User: A tryptophan on a strand stands out at this site on a Pseudomonas RNA helicase. How does my antibody Fv meet it?

Target: MTTDAKSVSDWMLAQIEKDGCLYQDDVVDHIVRAKSEVLLRENTEGNLVLGTTVLNAFKKLTPDSIVWVGPDKYWRWRVTEDEPGRNARG

Starting design: VH: QVQLVQSGAEVKKPGASVKVSCKGSGYTFTDYNIHWVRQAPGQRLEWIGEIKPSNGRTKYNQKFKGRVTLTVDISASTAYMELSSLRSEDTAVYYCARSFLIGGATGLDIWGQGTLVTVSS VL: DVVMTQSPLSLPVTPGEPASISCRSSQSFVGNVANAFFNWYLQKPGQSPQLLIYGGSNRASGVPDRFSGSGSGTDFTLKISRVEAEDVGVYYCMQHILIQATFGQGTKVEIK

Computed backbone of the complex, before any changes:
């Protein structure tokens, strides 16, 4: 079974289409269960987070439609009140 | 046939807790999220939260955060909603419902029969 | 903070007449995403709610074709082309696209 950045990004979009949002921890868990930890990295706090290849693939897939809610560590659909760019506070 | 069957009515005193069960049958339980919705007498439907059975991820209406806990028992195909620190205004019929996904669109297509929870002193 | 506002809140009808219910969301979305998470429900007297319309305009299984949904963005409409006696009850719009879901106030449809 081949798990790569594209397959993960497709899976991520499918989860958001189903649930309206997606927590990064649930993506990390998905990747760990698929034994594809090469797609992860550690942040400065020592926590596992998504690696650049997955993040870039997901950004290409969802350039204008999805925002990252930094404080709560999840992605959701963009609303008109969101500021320009991929980051949102809530 | 696809159905959700809820536990029976409960009478509670203020300050107590209640736990309502919701058993799914006729479908793959882990494929669909379970939502909880309540309706006080004469009032609108009010969303409480949802749980994704496959991984336990929950979302809660901020109004109830800190008092509500959603859980699942996958082996029993059963979802639970526990509401603590009950008040008289929590008197309502509590529903569970499952959500589907078709063509990128979602909806709550199967609902339980409802569970009346009465909170009285 | 999303508010769903229905109009009217009470709708007495004569059987055979058309009926129309509107719903406005206080939350605007970019593109057509709002439709995917916009639903209409009917709660008949003494029953659990039932799904009528999902995705803004798709009829749920078993829903008669006299029910139609339309709209986009923040403004959605449910129409009943010819009301039947079995259509009485409270109609709710609902949107679930963020980490929260919100129902409208309900529109009570009854035979006058």
């Amino acid at each position: 079974m081949t798990t790569d950045a594209k397959s993960v990004s497709d899976w991520m979009l499918a989860q958001i289409e189903k649930d309206g949002c997606l927590y990064q921890d649930d993506v990390v868990d998905h990747i760990v269960r698929a034994k594809s930890e090469v797609l992860l990295r550690e942040n400065t706090e020592g926590n596992l987070v998504l690696g650049t290849t997955v993040l870039n693939a997901f950004k290409k897939l969802t350039p204008d439609s999805i925002v990252w809610v930094g404080p709560d560590k999840y992605w959701r659909w963009r609303v008109t009140e969101d500021e320009p760019g991929r980051n949102a506070r809530g | 046939q696809v159905q959700l069957v809820q536990s029976g009515a409960e009478v509670k005193k203020p300050g107590a807790s209640v736990k309502v069960s919701c058993k799914g049958s006729g479908y793959t339980f882990t494929d669909y999220n379970i939502h909880w919705v309540r309706q006080a007498p004469g009032q609108r439907l009010e969303w409480i939260g949802e749980i994704k059975p496959s991984n336990g991820r929950t979302k809660y209406n901020q109004k109830f955060k800190g008092r509500v806990t959603l859980t699942v028992d996958i082996s029993a195909s059963t979802a639970y909603m526990e509401l603590s620190s009950l008040r008289s205004e929590d008197t309502a019929v509590y529903y569970c419902a499952r959500s589907f996904l078709i063509g990128g669109a979602t909806g709550l297509d199967i609902w339980g029969q409802g569970t009346l929870v009465t909170v009285s002193s | 903070d999303v508010v769903m506002t229905q109009s009217p809140l009470s709708l007495p009808v004569t059987p055979g007449e058309p009926a129309s219910i509107s719903c406005r969301s206080s939350q605007s979305f970019v593109g057509n995403v709002a439709n995917a998470f916009f639903n209409w429900y009917l709660q008949k007297p003494g029953q659990s709610p039932q799904l009528l319309i999902y995705g803004g305009s798709n009829r749920a299984s078993g829903v008669p074709d006299r029910f139609s949904g339309s709209g986009s963005g923040t403004d959605f409409t449910l129409k009943i082309s010819r009301v039947e006696a079995e259509d009485v009850g409270v109609y709710y719009c609902m949107q679930h696209i963020l980490i929260q879901a919100t129902f409208g106030q309900g529109t009570k449809v009854e035979i006058k």

Reply: Light-chain loops pack against that residue, Trp77, while the heavy chain makes polar contacts with Asp19 and Asp26. Binder residues carry H: or L:, target residues have no prefix, and numbering is sequential along each chain. All structures and binding changes here are computed by a model rather than measured.

User: What happens with L:Val30Asp and L:Val33Phe?

Reply: In CDR-L1, L:Val30 rests against Arg78 and L:Val33 against Trp77. Predicted binding is far weaker than for the start. The model finds no reliable pose, so added charge and added bulk are both only possible causes.

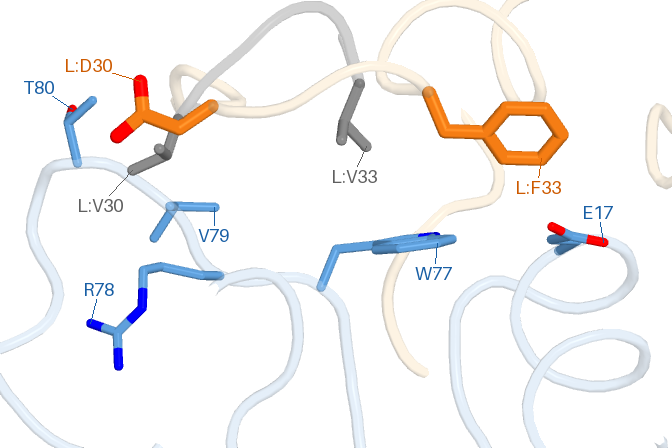
L:Val30Asp and L:Val33Phe near Trp77 and Arg78, with old side chains gray, new ones orange and target residues blue. Each close-up shows one of several predicted models, with close polar atoms joined by dashes; some don't hold up in repeat predictions, and the text doesn't count them.

User: And H:Asn33Lys with L:Ile99Leu?

Reply: H:Asn33 in CDR-H1 hydrogen-bonds to Asp19, and L:Ile99 in CDR-L3 lies against Cys21 and Tyr74. This variant is much less likely to bind, by the model. Its placement is uncertain, and either the long lysine or leucine's different branching could spoil the fit.

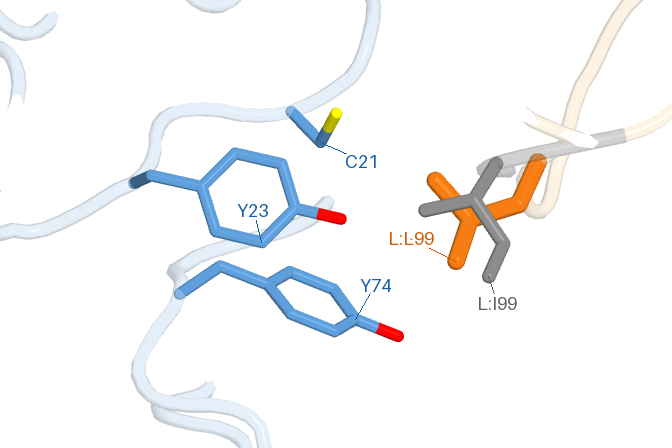
L:Ile99Leu beside Cys21, Tyr23 and Tyr74.

User: What about L:His96Tyr?

Reply: This CDR-L3 histidine has no consistent contact with the target. Predicted affinity decreases, so the start remains the current lead. No dependable pose emerges to explain why.

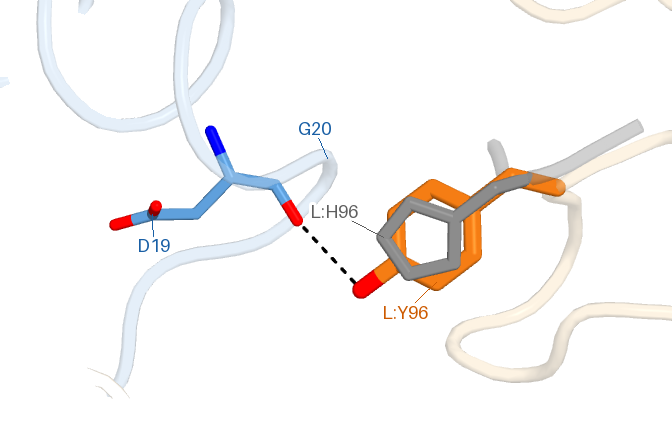
L:His96Tyr near Asp19 and Gly20.

User: What does H:Leu101Phe do?

Reply: The leucine, in CDR-H3, leans on Lys18 in a target helix. The mutation is predicted to boost binding greatly, and this variant becomes the current lead. Phenylalanine reaches Glu17 as well as Lys18. Both have hydrocarbon stretches beneath their charged tips, which a broad ring probably covers better.

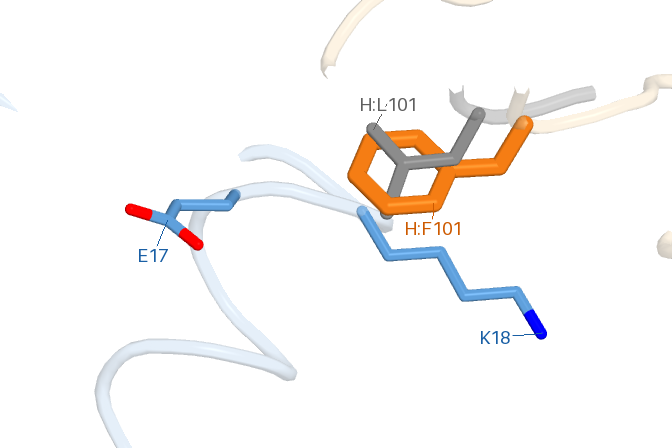
H:Leu101Phe beside Glu17 and Lys18.

User: Suppose L:Ser28Met and L:Phe37Tyr are added?

Reply: Both lie in CDR-L1. L:Ser28 touches Thr80 and pairs with its backbone, while L:Phe37 now sits against Gly20. Predicted affinity increases, and both mutations carry forward. Methionine keeps serine's contacts. Tyrosine packs against Gly20 and Trp77 and hydrogen-bonds to Trp77 and the backbone of Ile16 and Glu17. Its hydroxyl is a plausible contributor, though this pair alone cannot assign credit.

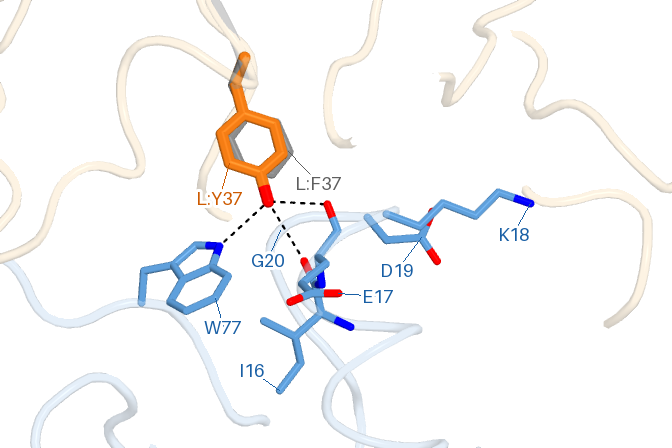
L:Phe37Tyr among Ile16, Glu17, Gly20 and Trp77.

User: How do H:Ala105Phe and L:Leu98Val fare?

Reply: H:Ala105 in CDR-H3 makes no lasting contact, whereas L:Leu98 in CDR-L3 rests on Arg76. Predicted binding is weaker. Neither new residue steadily engages the target, and L:Val30 loses contact with Val79. Valine may be too short, but the phenylalanine could also be responsible.

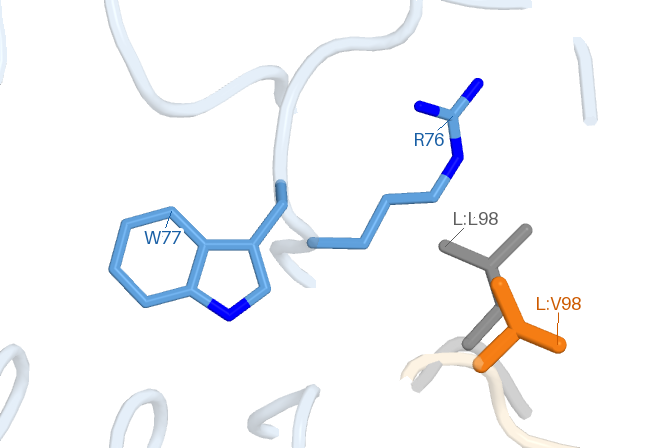
L:Leu98Val near Arg76 and Trp77.

User: What of L:Gln27Trp with L:Met28Tyr?

Reply: L:Gln27 touches Val79 and hydrogen-bonds to Glu81, and L:Met28 lies along Thr80. The pair is predicted to diminish binding. The new rings keep the Val79 and Thr80 contacts, but the Glu81 bond disappears and L:Val30 comes off Thr80. Those losses may account for the decline.

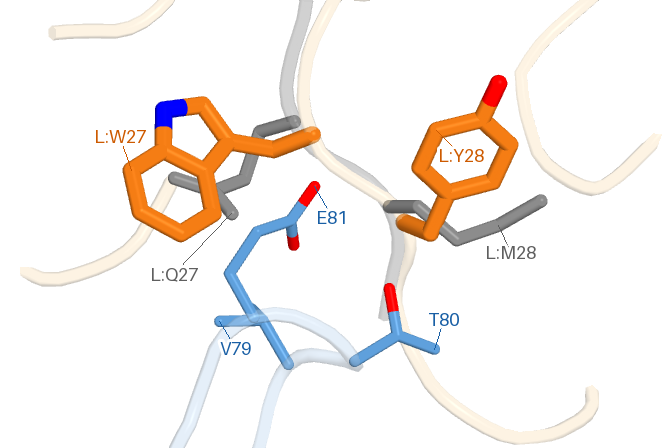
L:Gln27Trp and L:Met28Tyr alongside Val79, Thr80 and Glu81.

User: And H:Phe101Gly?

Reply: The ring covers Glu17 and Lys18 in the current lead. With glycine, predicted affinity decreases. The position no longer holds any steady contact, which suggests that the side chain's packing matters.

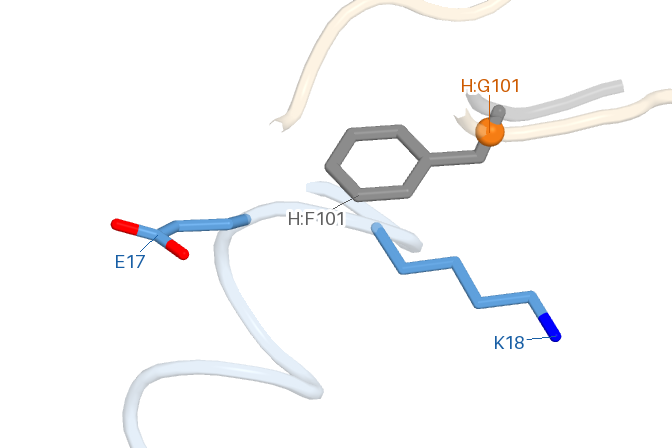
H:Phe101Gly near Glu17 and Lys18.

User: What if H:Arg57Ser accompanies L:Tyr37Phe?

Reply: H:Arg57 in CDR-H2 lies on Tyr23 and forms a salt bridge with Asp26, while L:Tyr37 hydrogen-bonds to Ile16, Glu17 and Trp77. Predicted binding is about the same, and the current lead stays. Serine hydrogen-bonds to Asp26, and phenylalanine packs against Glu17, Asp19 and Gly20. H:Lys59 also gains a bond to the Cys21 backbone, so new contacts may offset those lost.

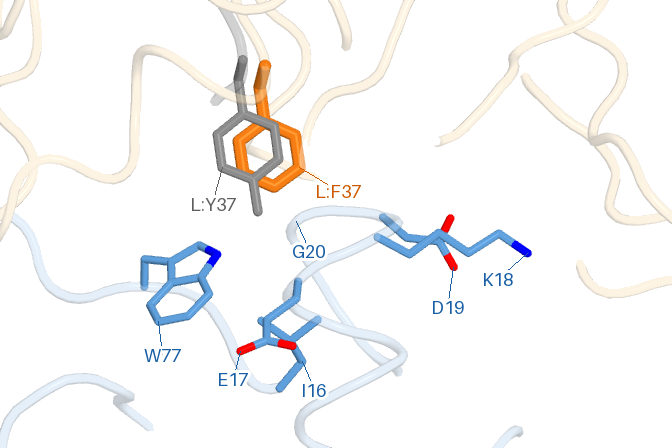
L:Tyr37Phe among Glu17, Asp19, Gly20 and Trp77.

User: How about L:Met28Ser alone?

Reply: Methionine packs against Thr80 and pairs with its backbone. Predicted affinity is essentially unchanged, and the current lead keeps methionine. Serine loses the packing but retains the backbone bond, which needs no particular side chain. This points to L:Phe37Tyr as the source of the earlier joint gain.

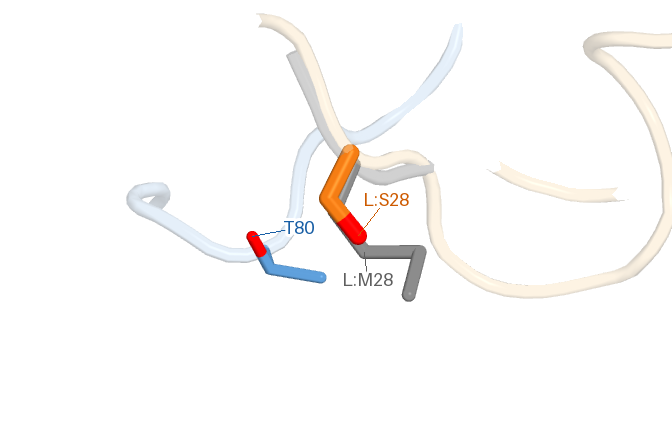
L:Met28Ser beside Thr80.

User: What follows from L:Tyr37Asp and L:Leu98Tyr?

Reply: L:Tyr37 links the helix backbone to Trp77, and L:Leu98 contacts Arg76. Together the mutations are predicted to diminish binding sharply. Aspartate has no stable contact, while L:Tyr98 spreads to Val79, Glu81 and Gly90. The pose shifts, and H:Asn33 loses its bond to Asp19. Extra contacts at one spot apparently cannot repay the wider disruption.

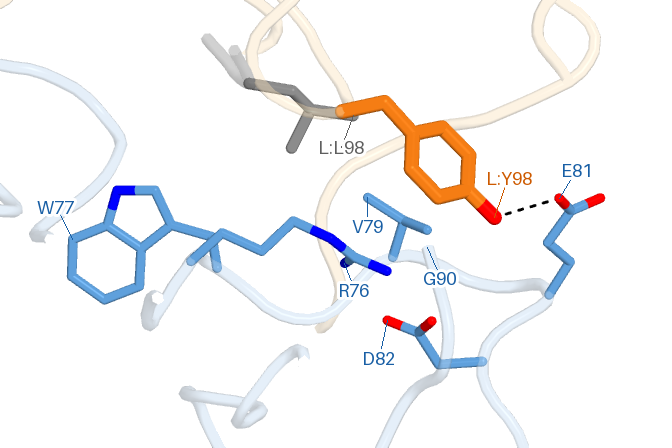
L:Leu98Tyr with Arg76, Val79, Glu81 and Gly90.

User: And L:Leu98Gln?

Reply: Again the leucine starts against Arg76. Predicted binding holds about level, so the mutation is not kept. Glutamine preserves that packing and adds a hydrogen bond to the Trp77 backbone, perhaps just repaying the cost of taking its amide out of water.

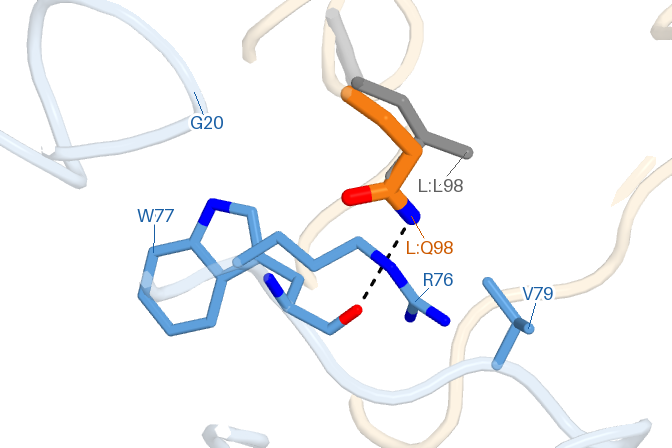
L:Leu98Gln near Arg76, Trp77 and Val79.

User: What does L:His96Tyr do in the current lead?

Reply: Here the histidine only grazes Asp19. Predicted binding is stronger, making this variant the current lead. Tyrosine settles against Gly20, whose lack of a side chain may let a ring come close. L:Ile97 and L:Leu98 also take over Val79 from L:Gln27 and L:Phe29. The same mutation fares worse in the starting design, so its value seems to depend on the mutations adopted since.

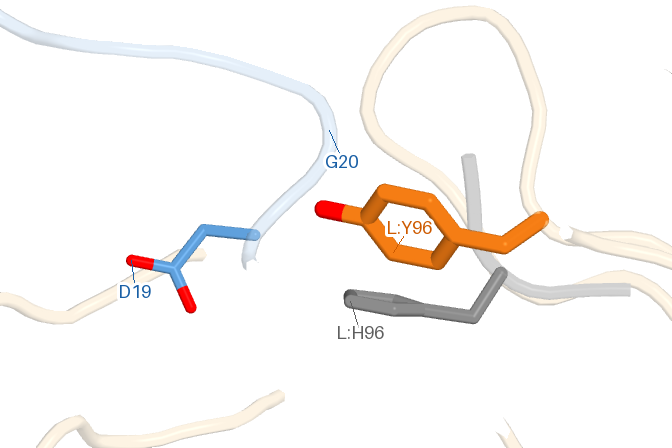
L:His96Tyr beside Asp19 and Gly20.

User: How does H:Phe101Glu compare?

Reply: Phenylalanine still spans Glu17 and Lys18. Predicted affinity decreases steeply. Glutamate touches only Lys18 and forms no salt bridge with it. The likely costs are lost ring packing and a negative charge near Glu17 and Asp19.

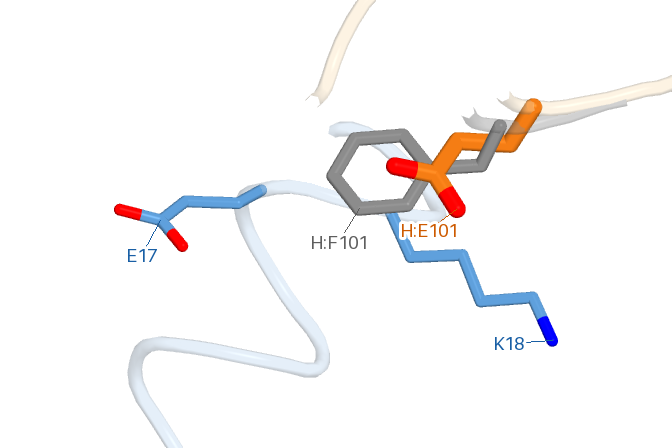
H:Phe101Glu next to Glu17 and Lys18.

User: And H:Phe101Asp with L:Met28Asn?

Reply: The ring lies over Glu17 and Lys18, and the methionine along Thr80. By the model, this variant is far less likely to bind. Asparagine keeps the Thr80 contacts, but aspartate reaches only Lys18, and L:Gln27 loses its Glu81 bond. The resemblance to the glutamate variant suggests the acid is the main problem.

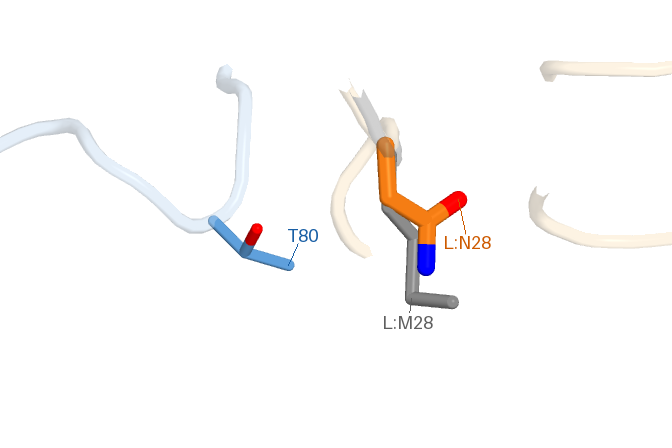
L:Met28Asn beside Thr80.

User: What about H:Phe101Ala with L:Ile97Val?

Reply: H:Phe101 covers the same helix patch, and L:Ile97 in CDR-L3 presses on Val79. Predicted binding is weaker. Alanine retains only Lys18, and valine scarcely reaches Val79. Both mutations trim nonpolar surface, so either could contribute.

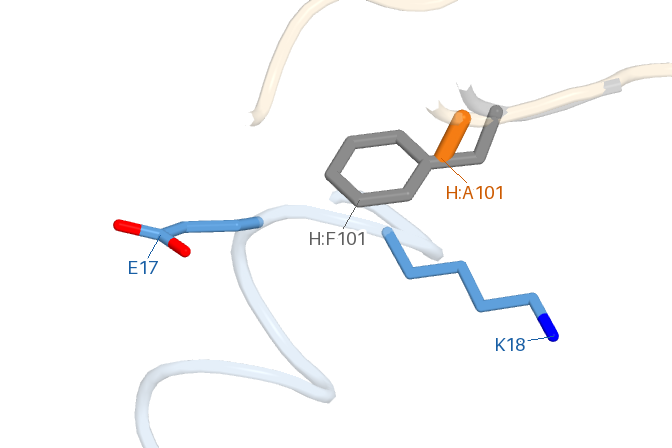
H:Phe101Ala near Glu17 and Lys18.

User: How do H:Asn33Gln and H:Asn55Pro behave?

Reply: H:Asn33 hydrogen-bonds to Asp19, while H:Asn55 in CDR-H2 just brushes Asp26. The pair is predicted to diminish binding. Both contacts survive, and H:Lys52 is no longer close to the like-charged Lys18, so the contacts do not explain the result.

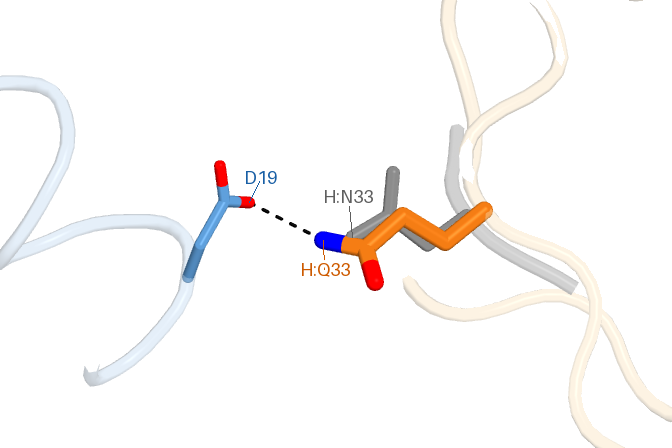
H:Asn33Gln beside Asp19.

User: And H:Thr58Pro?

Reply: This CDR-H2 threonine makes only glancing contact with Tyr23. Predicted affinity stays about the same, and the current lead stands. Proline has no regular target contact, consistent with a peripheral position.

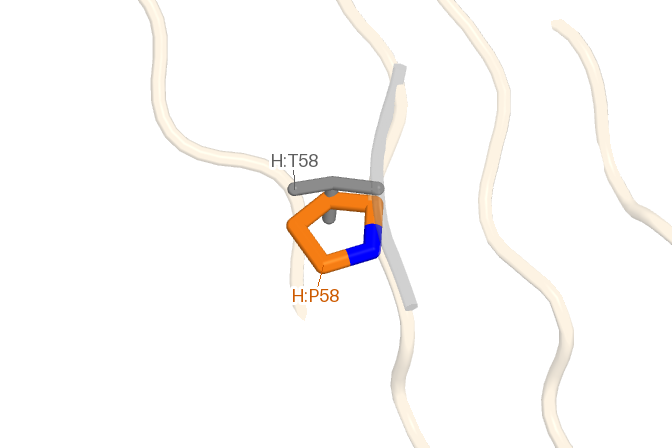
H:Thr58Pro, with no target residue near enough to be drawn.

User: Which design comes out best overall?

Reply: It carries H:Leu101Phe, L:Ser28Met, L:Phe37Tyr and L:His96Tyr. Its predicted binding is far stronger than the start's, and its interface is modelled with confidence.

Final design: VH: QVQLVQSGAEVKKPGASVKVSCKGSGYTFTDYNIHWVRQAPGQRLEWIGEIKPSNGRTKYNQKFKGRVTLTVDISASTAYMELSSLRSEDTAVYYCARSFFIGGATGLDIWGQGTLVTVSS VL: DVVMTQSPLSLPVTPGEPASISCRSSQMFVGNVANAYFNWYLQKPGQSPQLLIYGGSNRASGVPDRFSGSGSGTDFTLKISRVEAEDVGVYYCMQYILIQATFGQGTKVEIK

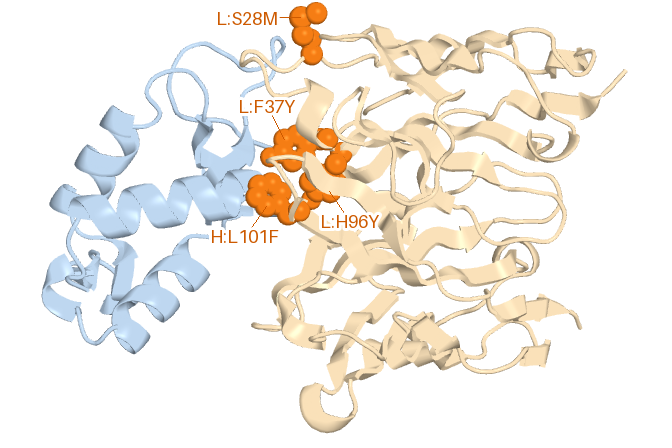
The whole final complex, with the target pale blue, the binder pale orange and side chains that differ from the start as orange spheres.

User: What does this target want from a binder?

Reply: The predictions most clearly favor a large nonpolar side chain, H:Phe101, across Glu17 and Lys18. They also favor L:Tyr37 between the helix backbone and Trp77, although phenylalanine does about as well when paired with H:Arg57Ser. L:Tyr96 against Gly20 helps once the other adopted mutations are present.

Around these rings, the favored interface keeps H:Asn33, H:Lys52 and H:Lys59 as polar or positive partners for Asp19, and L:Gln27 bonded to Glu81. Aliphatic side chains supply further packing: L:Val30 and L:Val33 along Trp77 to Thr80, L:Ile97 on Val79, and L:Ile99 on Cys21 and Tyr74. Support for these comes from modelled contacts and paired mutations, so their individual worth is less certain. There is some freedom at L:28, where serine also makes the backbone bond, and at L:98, where glutamine also reaches Arg76.

The predictions argue against small residues at H:101, and especially against acidic ones, despite the nearby lysine. They also disfavor combining charge and bulk at L:30 and L:33, or gaining contacts at L:98 while giving up the ring at L:37.